Target, a dual specificity protein phosphatase family protein from unclassified Methanomassiliicoccales: MIDWIDDNVAIGNWMDARNVKMLQREGIDLVLDSRVLFDDSKGRSRRTPKVDLIEREVRFILALAGMGAKVLIRCYHGRDRSPFVAMVYISRKLGISHLQAYEMVKERRRMTVPHWDWVDMLEKNGEGVSTDDVLSGSD

Starting design, a 71-residue minibinder: MSLIKKLAKKYKEVLKENGITPTEQQKEILKELLKFADEDEDDDGFEVIAHFNPKTGKIILIVEPEDEEED

In silico complex, binder last:
Amino acid sequence: MIDWIDDNVAIGNWMDARNVKMLQREGIDLVLDSRVLFDDSKGRSRRTPKVDLIEREVRFILALAGMGAKVLIRCYHGRDRSPFVAMVYISRKLGISHLQAYEMVKERRRMTVPHWDWVDMLEKNGEGVSTDDVLSGSD
Amino acid sequence: MSLIKKLAKKYKEVLKENGITPTEQQKEILKELLKFADEDEDDDGFEVIAHFNPKTGKIILIVEPEDEEED
């Protein structure tokens, strides 16, 4: 089952991505796989976000959502990777902290497991620039 | 963002292949895909599939890695 975090972006798992009838009913335009945005080479317990790729994909998602497209962000279980990407999207959309964004995501998708180590990596990569103006192209 | 170039290409193919007069939203989606598609390099390890609903005229694009199962 997918969970909508706002009017345009939802989170789901691998089964949701295969459920075309549900995707049609929900009006989904695009399904994105979050698994490609993470480095699993050292095993699942050491999974790390590819933070530059995530920021780029979030800017793309923001553009589509801003014009009314509906996007499903999914991974295998829908508990870790796709909720993290969705959290970044909400943080950039609303200009709120990652903590506040994660709280919003977990409120709508209760199975969300927050990864504060991933948040730390994201914030260190964007040091001094925690929110970007994706429309202007500035840091 | 070779992914976005593949998304744009697939979207255009589905519209043409099915003889679709795109809706205003579909035109805007294609415009954004083309806007973001200014990347030089192709990415490997994923595919784009499309589902067209002839009853509604709606298109769904799905990004799938070549390996769909959990590793």

The site has three parts. Binder helices 1 and 2 cover a largely nonpolar target helix bearing Phe60, Ala63, Leu64 and Met67. Binder strand 2 forms backbone hydrogen bonds with target Asp29 and Val31. Beyond it, the binder's acidic tail meets target Arg35, Arg74 and Tyr76.

All structures and binding effects described here are computed predictions, not experimental findings. Each trial mutates the best binder so far, called the incumbent.

## Trial 1: E28D

E28D shortens a helix 2 glutamate that rests against target Met67. The variant is predicted to leave the binder about as able to bind the target, so the starting design stays. Asp28 still reaches the methionine, suggesting that the extra methylene adds little.

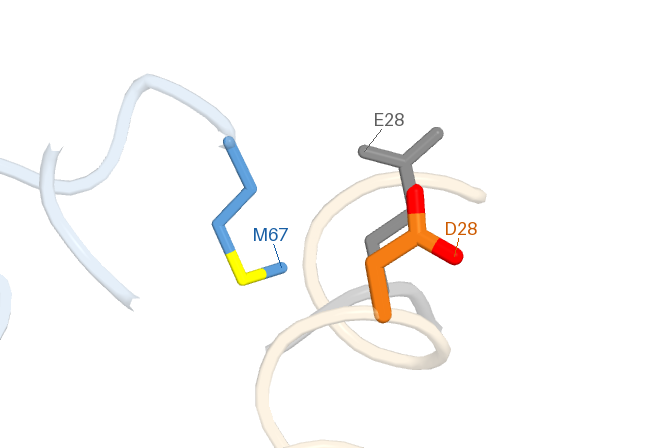
E28D beside target Met67, with the old side chain in gray, the new in orange and the target in blue. Here and below, any dashes link polar atoms that lie close in one sampled model; only those that persist from model to model count as bonds in the text.

## Trial 2: Q25H

Q25H replaces a helix 2 glutamine that hydrogen-bonds to the backbone of target Gly68. Our model suggests that it enhances recognition of the target, and the variant becomes the incumbent. His25 hydrogen-bonds to target Asp29 and lies against both that residue and Ala69. A ring that supplies polar bonding and packing together seems to outweigh the accompanying loss of contact between binder Glu32 and target Met67.

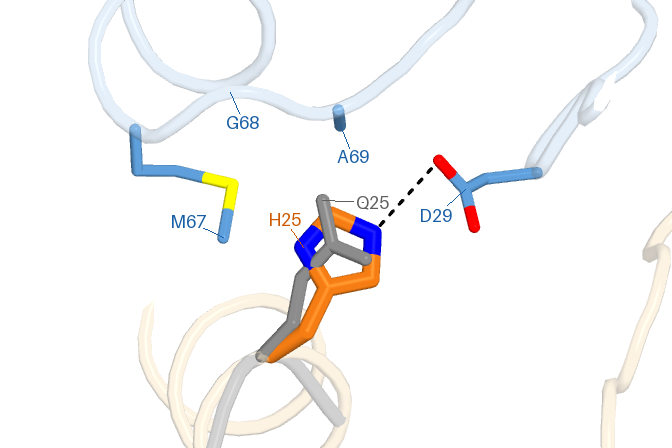
Q25H with target Asp29, Met67, Gly68 and Ala69.

## Trial 3: H25F, I60H and E70F

H25F removes the histidine bonded to target Asp29. I60H replaces a strand 2 isoleucine touching target Leu23, Gln24 and Ile28, and E70F replaces a tail glutamate against target Tyr76. The variant is expected to bind far worse and is discarded. No reliable bound arrangement emerges, so contacts cannot explain the result. A lost hydrogen bond or a polar ring in a nonpolar patch could contribute.

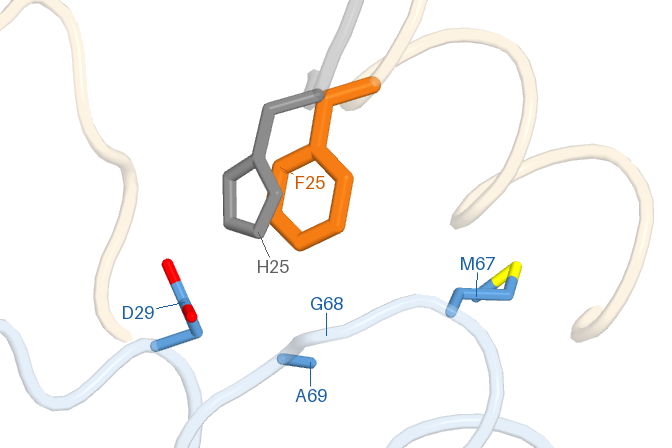
H25F with target Asp29, Met67, Gly68 and Ala69.

## Trial 4: L7F, E32A and I59M

L7F enlarges a helix 1 leucine touching target Leu30 and Phe60. E32A trims a helix 2 glutamate against target Leu64, and I59M alters a strand 2 residue that grazes target Ile28 and Asp29. Relative to the incumbent, the predicted result is a far poorer binder, which is dropped.

Phe7 retains only target Leu30, Ala32 scarcely reaches the target helix, and Met59 remains peripheral. Binder Val63 also shifts from target Leu32 to Asp33. Thinner coverage of the helix is a plausible cause, though no mutation is tested alone.

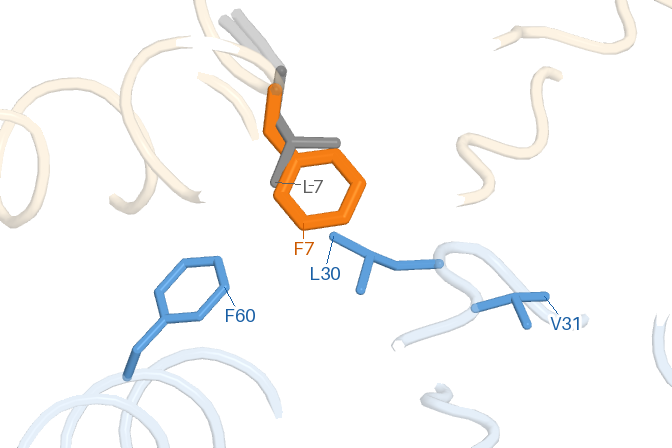
L7F with target Leu30, Val31 and Phe60.

## Trial 5: E24K, F36H and E69D

In helix 2, E24K reverses a charge with no lasting target contact, and F36H replaces a ring lying against target Arg59, Phe60 and Ala63. E69D shortens a tail residue that brushes target Arg35. The variant is predicted to be about as capable of binding, and the incumbent stands.

Lys24 remains free, His36 touches only target Phe60, and Asp69 gains a backbone hydrogen bond to target Arg35. Histidine may be an adequate substitute ring, or a gain and a loss may cancel.

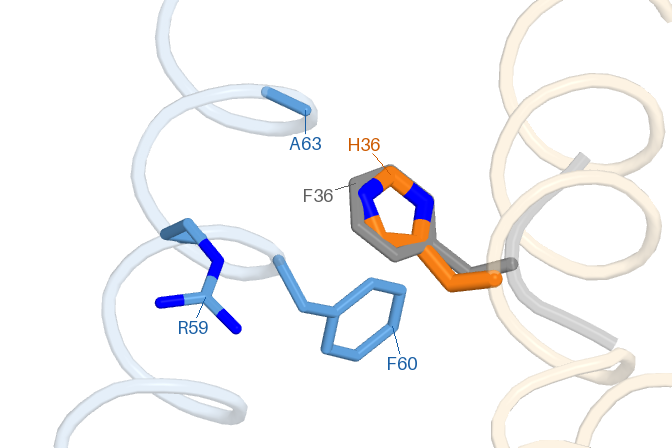
F36H with target Arg59, Phe60 and Ala63.

## Trial 6: E70D

E70D shortens the tail glutamate beside target Tyr76. Our model suggests little effect on recognition, and the mutation is not kept. Asp70 preserves the contact and adds a hydrogen bond to the tyrosine, perhaps worth little in a loop where water can compete.

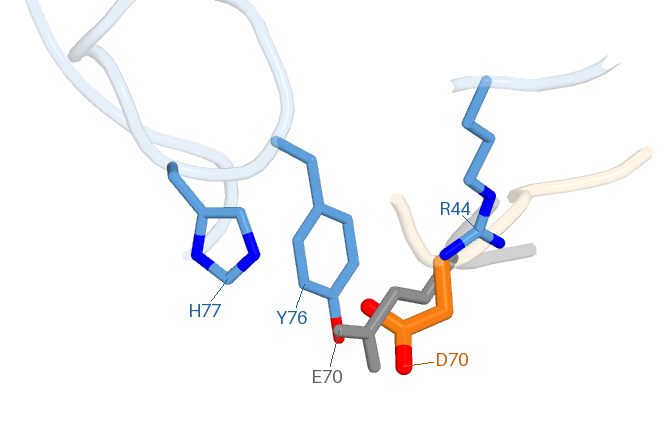
E70D with target Arg44, Tyr76 and His77.

## Trial 7: F36E

F36E puts an acid in place of the ring covering target Arg59, Phe60 and Ala63. The variant binds far worse in the prediction and is rejected. Of those three partners, Glu36 keeps only Phe60. New contacts from binder Glu32 to target Ala63 and Met67 do not compensate, nor does a salt bridge from binder Glu64 to target Arg74.

Histidine loses the same contacts in trial 5 without a net penalty, albeit alongside other mutations. The likelier problem is therefore the missing ring, or the cost of stripping water from a carboxylate beside a nonpolar surface.

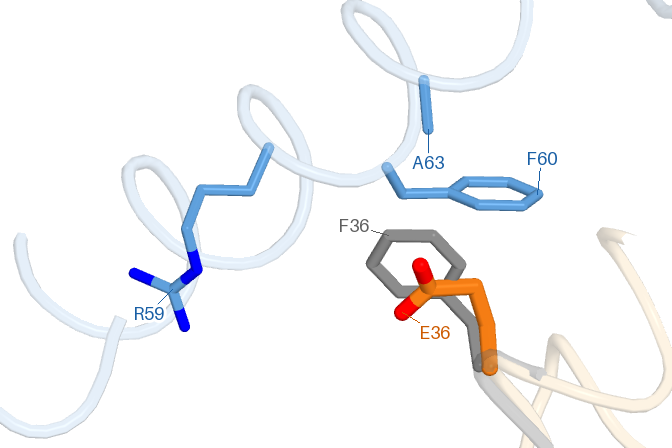
F36E with target Arg59, Phe60 and Ala63.

## Trial 8: E32I, K58H and I62V

E32I replaces the glutamate against target Leu64. In strand 2, K58H changes a lysine with no stable target partner, and I62V trims a side chain on target Val31. Together they make a better predicted binder than the incumbent, and all three are carried forward.

Ile32 spans target Phe60, Ala63, Leu64 and Met67, a surface well suited to a branched hydrocarbon. His58 hydrogen-bonds to the backbone of target Ile28, while Val62 maintains the contact with target Val31. Both the broader packing and the new bond may help, but their shares cannot be separated.

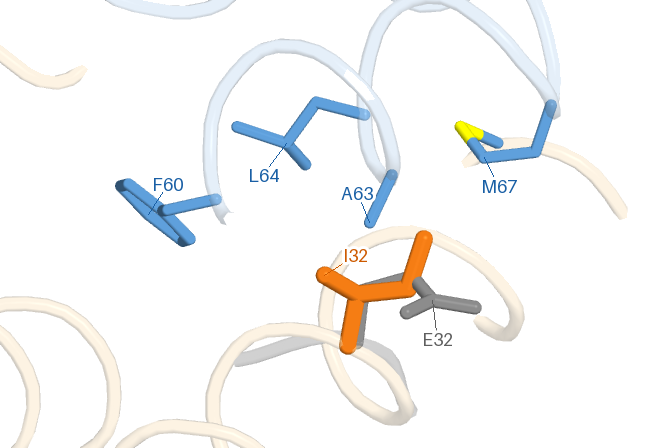
E32I with target Phe60, Ala63, Leu64 and Met67.

## Trial 9: E70D

E70D recurs in the new incumbent, where Glu70 leans on target Arg44. The variant is expected to leave binding much as it is, and is not adopted. Asp70 makes a backbone hydrogen bond to that arginine, touches target Tyr76 and hydrogen-bonds to target His77. Extra polar contacts here again appear to bring little net benefit.

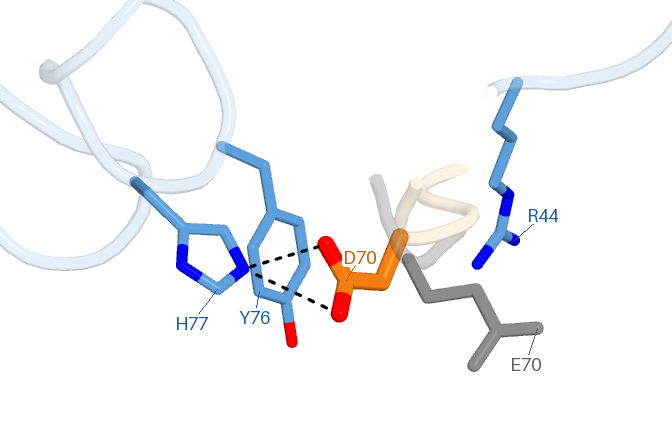
E70D with target Arg44, Tyr76 and His77.

## Trial 10: E28K

E28K reverses the charge of the helix 2 residue on target Met67. Our model suggests that recognition is essentially unaffected, so Glu28 stays. Lysine keeps the contact, as aspartate does in trial 1, implying that neither charge nor exact length matters much here.

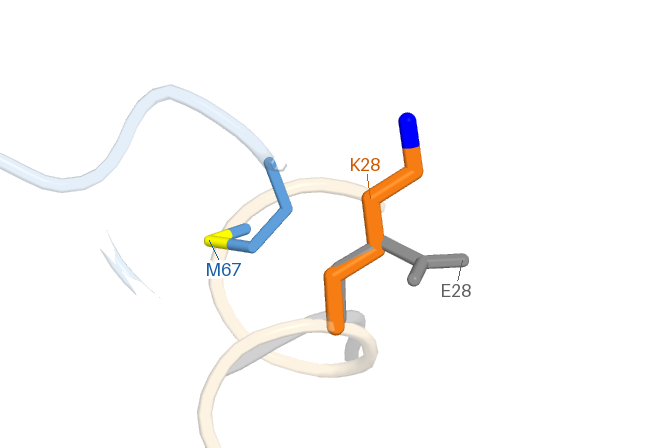
E28K beside target Met67.

## Trial 11: E64Q, E69P and E70D

E64Q neutralizes a strand 2 residue that skims target Arg18. In the tail, E69P replaces a residue with a backbone hydrogen bond to target Arg35, and E70D shortens the one on target Arg44. The variant is predicted to bind about equally, and the incumbent remains.

Gln64 lightly touches target Asp33. Pro69 loses the bond to target Arg35, while Asp70 gains a backbone hydrogen bond to target Arg44. The tail seems able to trade one interaction for another.

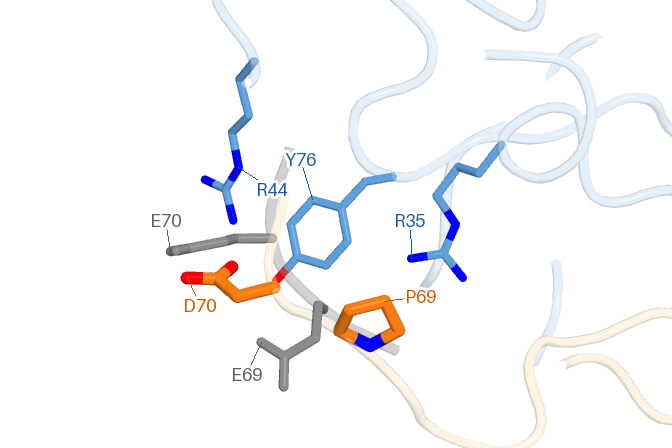
E70D and E69P with target Arg35, Arg44 and Tyr76.

## Trial 12: L3I

L3I changes a helix 1 leucine that has no persistent target contact. The modelled binder is roughly equivalent to the incumbent and does not replace it. Ile3 also stays off the interface, which probably explains the tolerance.

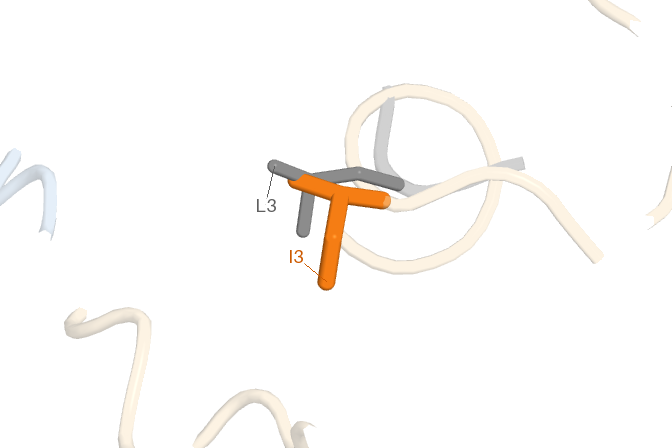
L3I, with no target residue close enough to be drawn.

## Trial 13: V63A

V63A trims a strand 2 valine that touches target Leu32 and pairs with the backbone of target Val31. The variant is predicted to be about as able to bind, and Val63 is retained. Ala63 gives up the packing but keeps the backbone hydrogen bond, which may be the more important interaction.

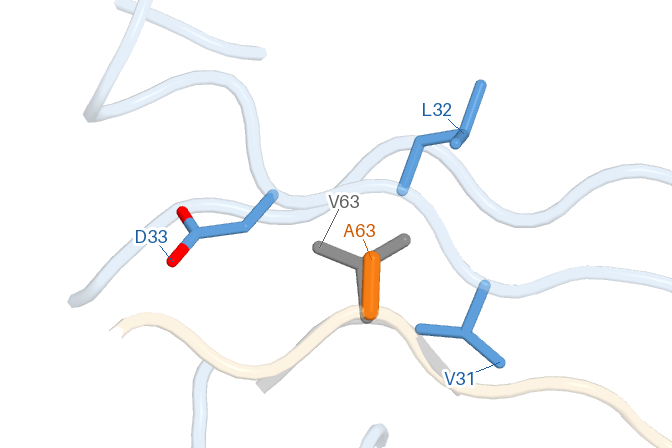
V63A with target Val31, Leu32 and Asp33.

## Trial 14: I4V

I4V removes one carbon from a helix 1 residue on target Phe60. Our model suggests no appreciable change in recognition, so Ile4 stays. Val4 still meets the ring, and a smaller nonpolar group apparently suffices.

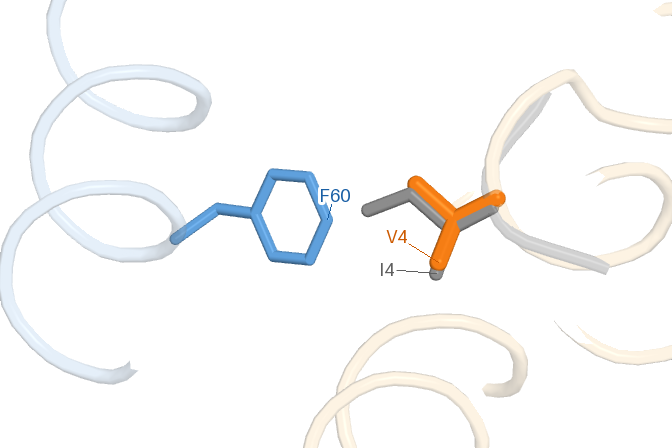
I4V beside target Phe60.

## Trial 15: L33K, F36L and I60M

L33K places a charge at a helix 2 position touching target Phe60. F36L removes the ring on target Arg59, Phe60 and Ala63, and I60M replaces the isoleucine on target Leu23, Gln24 and Ile28. The variant is expected to bind far worse and is set aside. Its placement on the target is too uncertain to assign contacts. Adding charge while removing a ring could spoil the packing around target Phe60, but any of the three mutations may contribute.

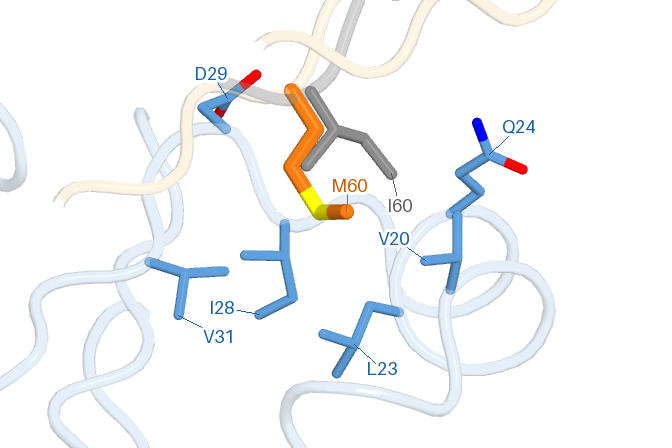
I60M with target Val20, Leu23, Gln24, Ile28, Asp29 and Val31.

## Trial 16: I59L, I60F and V63H

All three mutations lie in strand 2. I59L alters the residue grazing target Ile28 and Asp29, I60F enlarges the one on target Leu23, Gln24 and Ile28, and V63H replaces the valine at target Val31 and Leu32. Relative to the incumbent, they make a far poorer predicted binder, and none is kept.

Leu59 stays marginal, while binder Phe60 additionally reaches target Val20, Asp29 and Val31. His63 keeps the valine's contacts, touches target Asp33 and hydrogen-bonds to its backbone. Binder His58 and Glu70 also gain contacts. These gains do not explain the decline, although bulky rings might strain the paired strands.

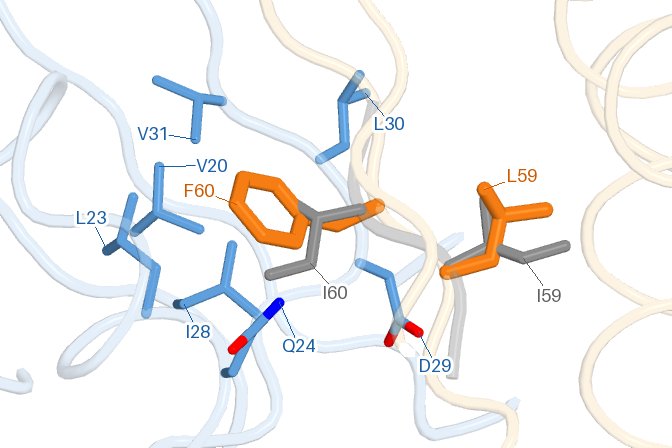
I60F and I59L with target Val20, Leu23, Gln24 and Ile28 through Val31.

## The final design

The best design overall carries Q25H, E32I, K58H and I62V: MSLIKKLAKKYKEVLKENGITPTEHQKEILKILLKFADEDEDDDGFEVIAHFNPKTGHIILVVEPEDEEED

It is predicted to bind far better than the starting design, and its interface is modelled with confidence.

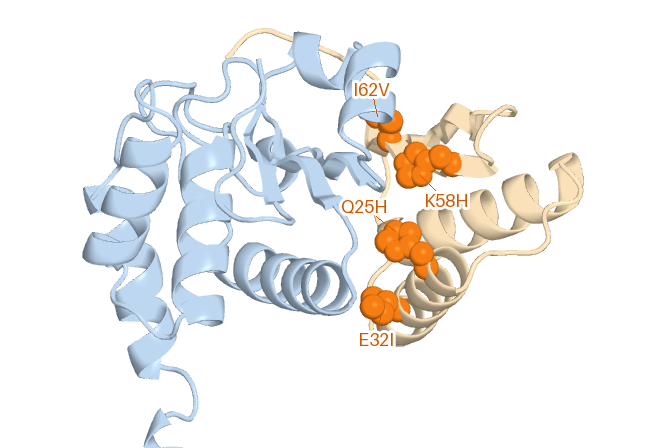
The final complex, with the target in pale blue, the binder in pale orange and the side chains that differ from the start as orange spheres.

The predictions favor nonpolar coverage of the target helix around Phe60, supplied by binder Ile4, Leu7, Ile29, Ile32, Leu33 and Phe36. Nearby, they favor histidine at binder position 25, which both packs against and hydrogen-bonds to target Asp29. Along strand 2, the preferred design pairs binder residues 61 and 63 with the target backbone, has modest aliphatic side chains at positions 60 and 62, and bonds His58 to the backbone of target Ile28.

Binder Asp40, Glu68 and Asp71 form salt bridges with target arginines, although no trial tests them. Binder positions 3, 28 and 70 tolerate the substitutions tried without predicted gain. The clearest thing to avoid is an acid at binder position 36. Combined mutations also counsel caution about replacing binder Ile60, placing a charge at position 33, or enlarging Leu7 while trimming position 32.